User: What is the target, and what is its site like?

Target sequence: MDLPFVPIELTARNPARGIARRWRVVVYRDLFGMLLVETQWGRIGRAGQRLVRAFADDSAALAHVRRLLARRAGARRRIGVGYKPN

Starting minibinder: MFIEKIKKFLKENKKIAKNLYEEFLSDKDFDDDYFLDVLSIAGADESPKEKISKKEAIKILKEFL

Co-folded model of the target and the binder:
Amino acid sequence: MDLPFVPIELTARNPARGIARRWRVVVYRDLFGMLLVETQWGRIGRAGQRLVRAFADDSAALAHVRRLLARRAGARRRIGVGYKPN
Amino acid sequence: MFIEKIKKFLKENKKIAKNLYEEFLSDKDFDDDYFLDVLSIAGADESPKEKISKKEAIKILKEFL
């Protein structure tokens, strides 16, 4: 996969269990050439939280993004509902 | 160890710890899976085998408020 310079936006909803989650990842470069992986998350309809991690090595940034997506891909088994594209 | 990595992350990110604490007190959607979901974003988990109950997560979060 390519680094997500275009945002990946996901939601997971299961009203029966009260689950209403949103998640977003995007990558951009700063002026120093570092890859910044920005992740946002929270309950749908709320401001939520944000974290940015900086990587000097493109392969390390890609590995991090793959782990984030793999976690969301396994949500159906853990919480009974999958994350779906917005 | 896994718990020590969690505490280090929360110590360095007290705003996130406060938000998680408030969410866990106010919203039934937030459980141990959500707690671990957030920690994986920070790279604080390494595919944990241990479960952390919501009650235990709240207790840990209180240390960093």

Advisor: The target is a WGR domain-containing protein from Sphingomonas, possibly just one domain of it. Its site spans strands and helices, with hydrophobic W41 and L51 among many arginines, including R21, R43, R71 and R72. The 65-residue binder meets it mainly through helix 3 and the preceding loop. All structures and outcomes here are computed predictions, not experimental measurements. Each variant is compared with the reference, the best design so far.

User: What does I41N do in helix 3?

Advisor: It is predicted to be beneficial and becomes the reference. Isoleucine rests against the target's T39, W41, L51 and L68. Asparagine keeps the T39 and W41 contacts and hydrogen-bonds to target W23 and R72, suggesting that this pocket rewards a polar group.

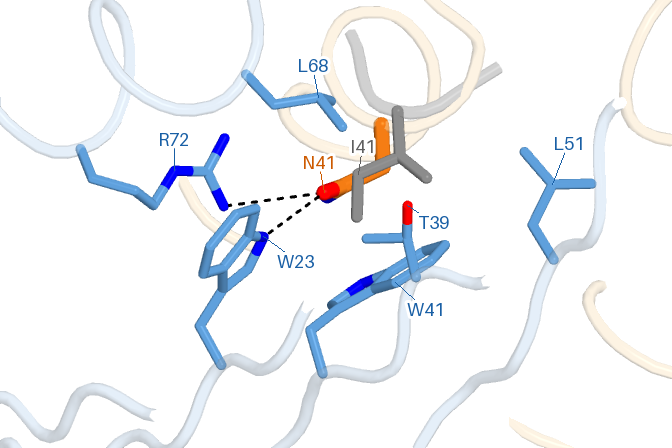
I41N near target W23, W41 and R72, with the old side chain gray, the new one orange and target residues blue. These views use one predicted model apiece and draw its polar contacts as dashes; the text counts only contacts that most of the models share.

User: And D45E, in the loop after helix 3?

Advisor: The change is predicted to be neutral and is set aside. The longer acid lies against target R67, which aspartate only grazes, while binder S26 loses a hydrogen bond to target R46.

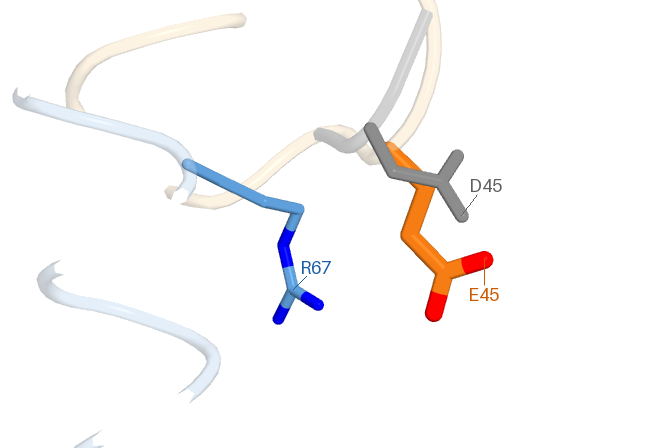
D45E beside target R67.

User: What about D37L in helix 3?

Advisor: This variant is predicted to bind more weakly. Aspartate forms salt bridges with target R71 and R72, whereas uncharged leucine only brushes the surface, probably leaving those arginines short of a partner.

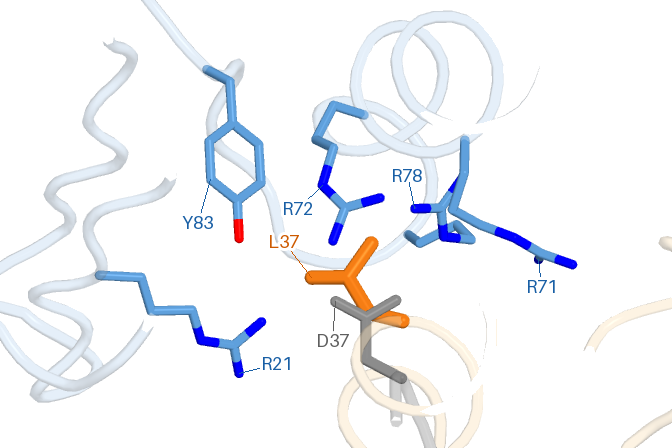
D37L near target R21, R71 and R72.

User: How does D45F fare?

Advisor: It is predicted to destabilize the complex. Phenylalanine gives up the glancing contact with target R67 and finds no lasting replacement. The backbone of binder A42 and G43 also loses hydrogen bonds to target R53 and R67, which may be the greater cost.

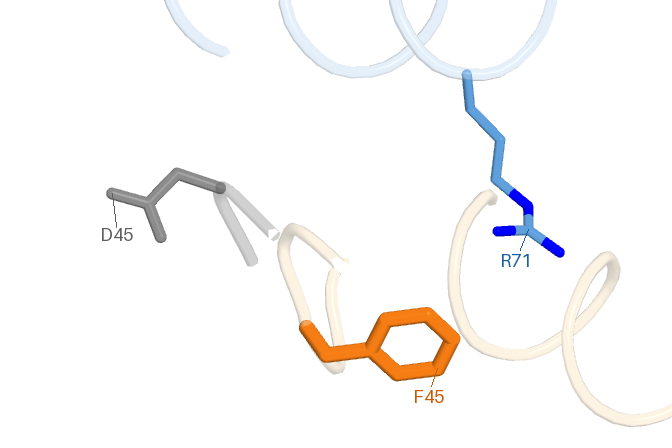
D45F near target R71, with the old binder laid onto the new pose.

User: And L10F in helix 1?

Advisor: The modelled interaction gets stronger, so F10 is kept. Neither residue contacts the target consistently, so the contacts do not explain the gain.

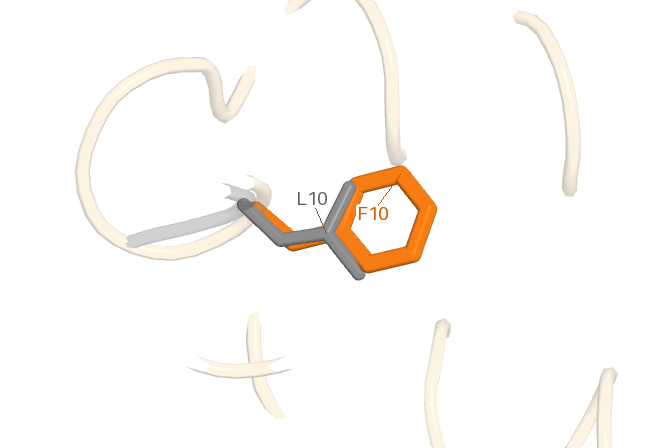
L10F, with no target residue close enough to draw.

User: What happens with Y34S in helix 3?

Advisor: It is predicted to be deleterious. Tyrosine lies against target R21, G42 and R43. Serine has only a backbone hydrogen bond to target W41, apparently a poor trade for the ring's broad surface.

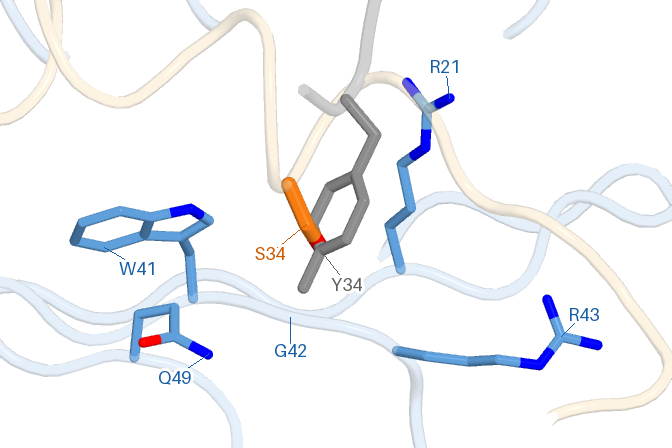
Y34S near target R21, W41, G42 and R43.

User: What about A42V in the same helix?

Advisor: This is expected to be a weaker binder. Valine gains contact with target L51, but the backbone hydrogen bond to target R53 disappears, and binder Y34 leaves target G42 and R43. Branching close to the backbone may fit poorly here.

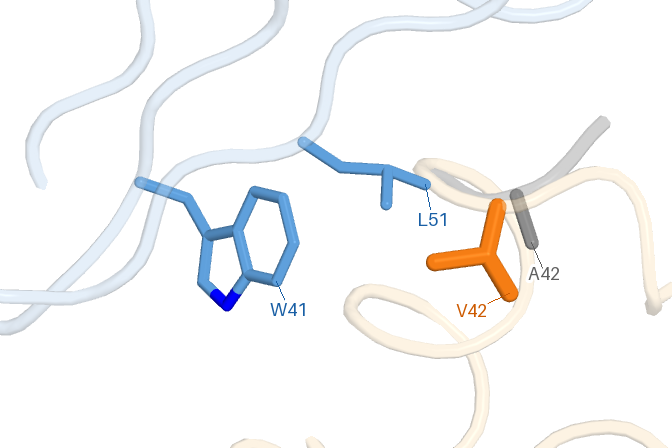
A42V beside target W41 and L51.

User: And E23W in helix 2?

Advisor: The modelled interaction gets much weaker. Glutamate lies against target R43 and R46 and forms a salt bridge with R43, which tryptophan scarcely reaches. Binder Y34 again loses packing, so bulk may matter alongside the lost charge.

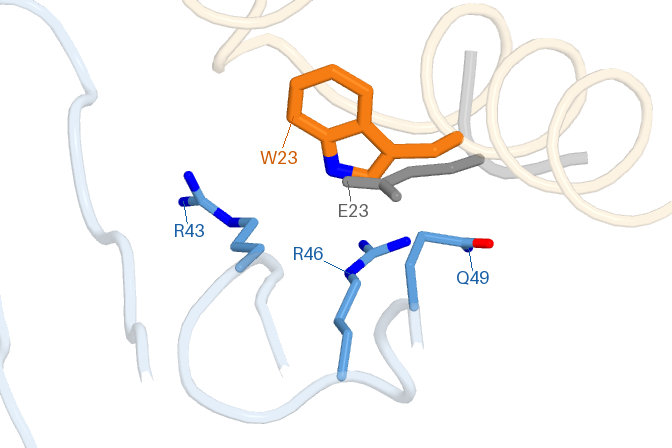
E23W near target R43, R46 and Q49.

User: What does D32A do in helix 3?

Advisor: It is predicted to stabilize the complex and joins the reference. Neither residue has a persistent target contact. Alanine generally favors helices more than aspartate does, so a steadier helix is one possible reason.

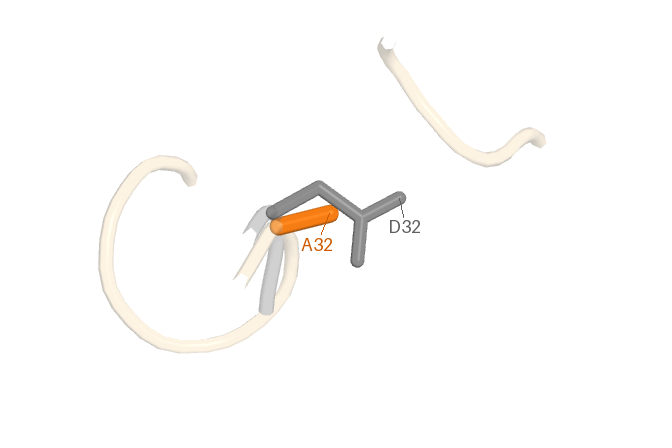
D32A, with no target residue near enough to show.

User: What about S26T in helix 2, N41E in helix 3 and A44I in the following loop, together?

Advisor: The combination is predicted to be neutral, so the reference stands. Binder E41 keeps asparagine's contacts and adds hydrogen bonds to target T39 and H64 and a salt bridge to R72. Binder T26 and I44 lose faint contacts, and E23 loses its bridge to target R43. Gains and losses may cancel, but the individual effects cannot be separated.

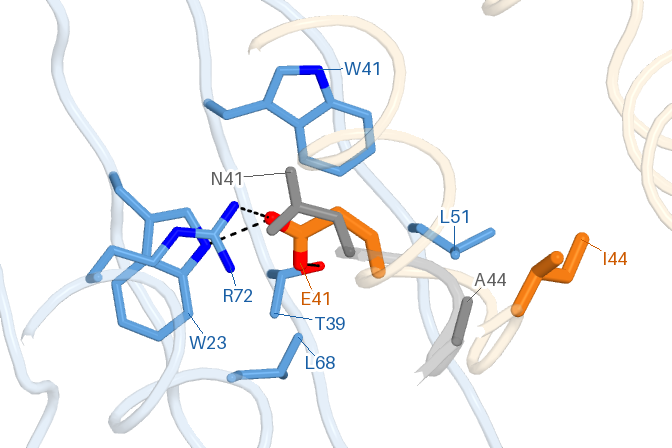
N41E and A44I, with target W23, T39, W41 and R72.

User: And the loop changes F30I, A44I and D45E together?

Advisor: This variant is predicted to bind much more tightly, and all three changes carry forward. Binder E45 forms a salt bridge with target R67, while I30 and I44 have no stable target partner. Elsewhere, binder I16 and N19 settle against target W41 and Q49, and binder E23 loses its bridge to target R43. No single change can take the credit: D45E alone is predicted to be neutral in an earlier reference.

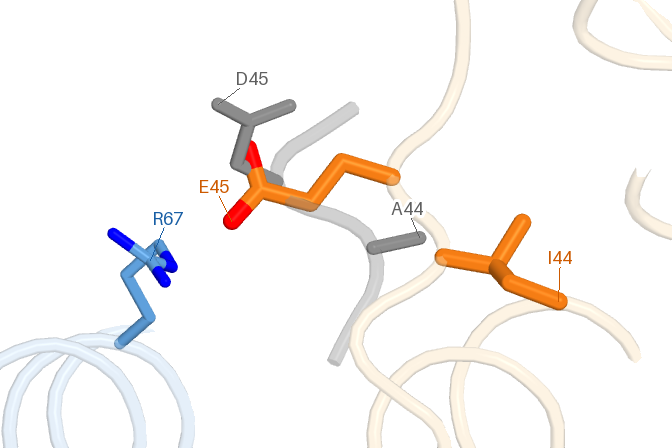
D45E and A44I near target R67.

User: How does Y34E fare?

Advisor: It is predicted to be strongly deleterious. Glutamate replaces the ring's packing against target R21 with a salt bridge, while binder D37 loses its own bridge to that arginine. The neighboring acids may compete.

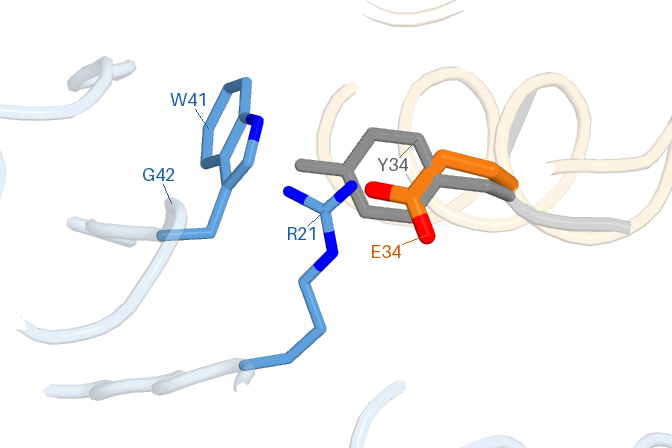
Y34E near target R21, W41 and G42.

User: And Y34D?

Advisor: It too is expected to be a much weaker binder, although aspartate pairs with target R21 and hydrogen-bonds to target W41. As with glutamate, binder N41 loses its backbone hydrogen bond to target H64. Together with serine, these results suggest that polar contacts cannot replace the ring.

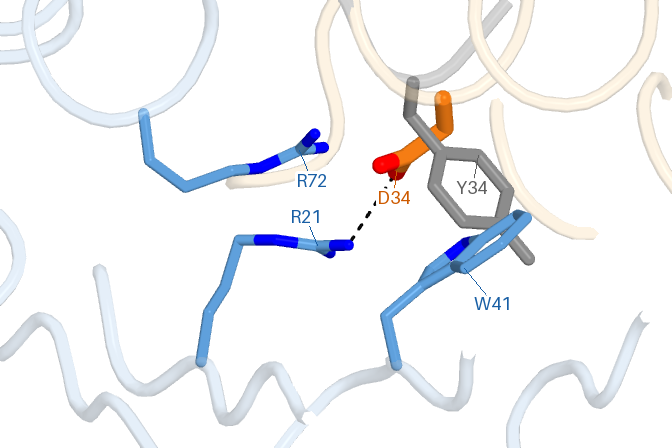
Y34D near target R21, W41 and R72, with the old binder laid onto the new pose.

User: What about D27Y, in the loop before helix 3?

Advisor: The change is predicted to be beneficial and is kept. A salt bridge to target R43 gives way to packing against it and a hydrogen bond to target R46. Binder D29 gains bridges to target R21 and R43, apparently taking over the charge pairing.

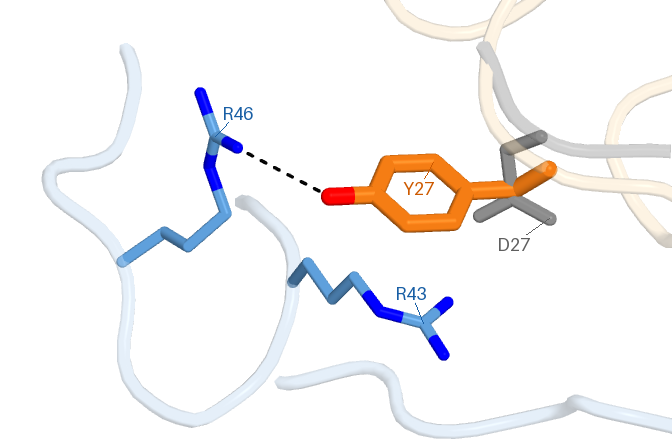
D27Y beside target R43 and R46.

User: What does D37Y do?

Advisor: It is predicted to destabilize the complex. Tyrosine rests against target R72 and Y83 but forfeits salt bridges to R21, R71 and R78. As with leucine, the missing negative charge is the likely cause.

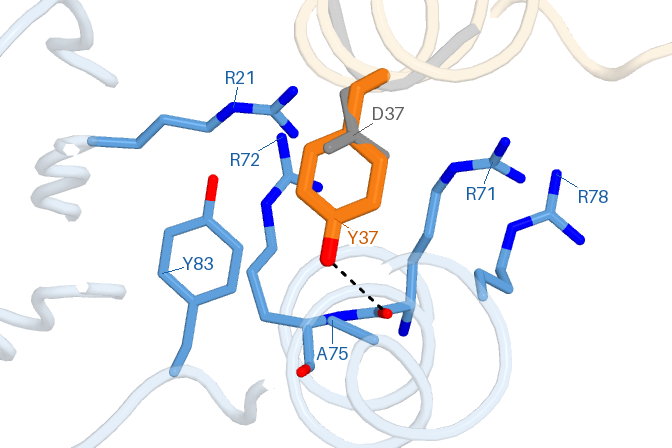
D37Y among target R21, R71, R72, R78 and Y83.

User: And A42Q?

Advisor: The modelled interaction stays about the same, and alanine remains. Glutamine turns marginal contacts into packing against target L51 and a backbone hydrogen bond to R53. That tolerance suggests valine's problem is shape more than size.

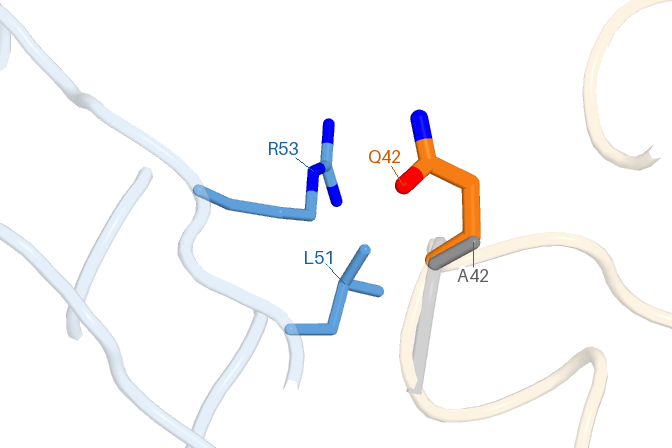
A42Q beside target L51 and R53.

User: How about Y27S?

Advisor: This variant is predicted to bind more weakly. Serine only skims target R43 and loses the hydrogen bond to R46, so a hydroxyl without the ring's reach seems insufficient.

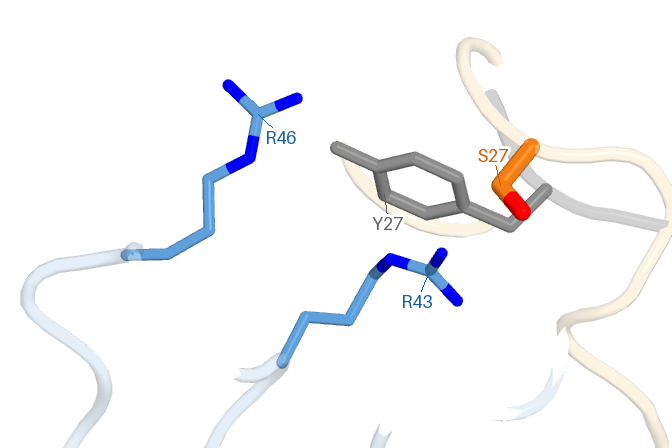
Y27S near target R43 and R46.

User: And D29Y in the same loop?

Advisor: The modelled interaction gets weaker. Tyrosine lies against target G18 and R43 but loses aspartate's salt bridges to R21 and R43 and its backbone hydrogen bond to R21. New bridges from binder D31 and D33 to target R21 apparently do not compensate.

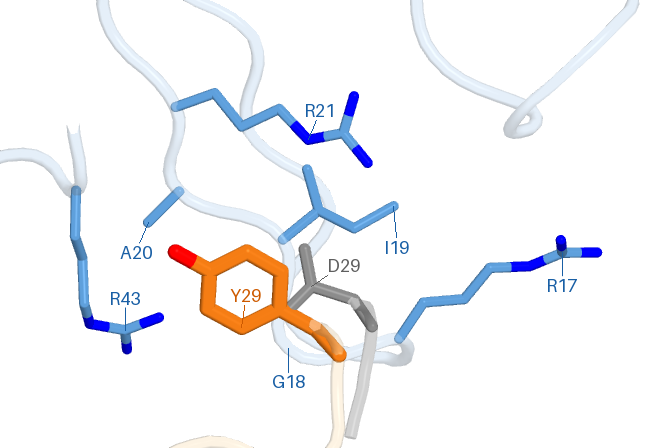
D29Y near target G18, I19, R21 and R43.

User: Which design comes out best overall?

Advisor: The one carrying L10F, D27Y, F30I, D32A, I41N, A44I and D45E. It is predicted to bind much more tightly than the start, with a confidently modelled interface.

Final sequence: MFIEKIKKFFKENKKIAKNLYEEFLSYKDIDADYFLDVLSNAGIEESPKEKISKKEAIKILKEFL

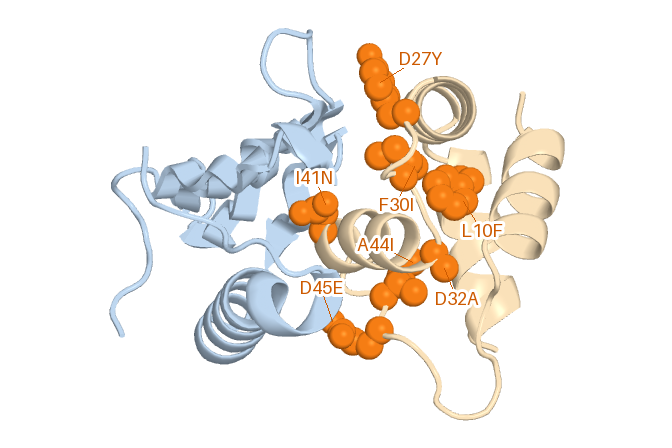
The final complex, with the target pale blue, the binder pale orange and side chains that differ from the start as orange spheres.

User: What does this target want from a binder?

Advisor: The predictions favor a specific mix of acids and rings against its arginines. Acids suit binder positions 29 and 37, where each pairs with several arginines, supported by binder D33 at target R71 and R78 and binder E45 at target R67. Tyrosine suits positions 27 and 34, lying against target R43 and R21 respectively.

At binder position 41, they favor a polar side chain that hydrogen-bonds to target W23, while the binder's hydrophobic F9, I16 and V38 cover target L51 and W41. Binder F10 and A32 are favored without direct contact, and I30, I44 and E45 as a set.

They disfavor removing the charge at binder position 29 or 37, serine at 27, serine or an acid at 34, tryptophan at 23, valine at 42 and phenylalanine at 45.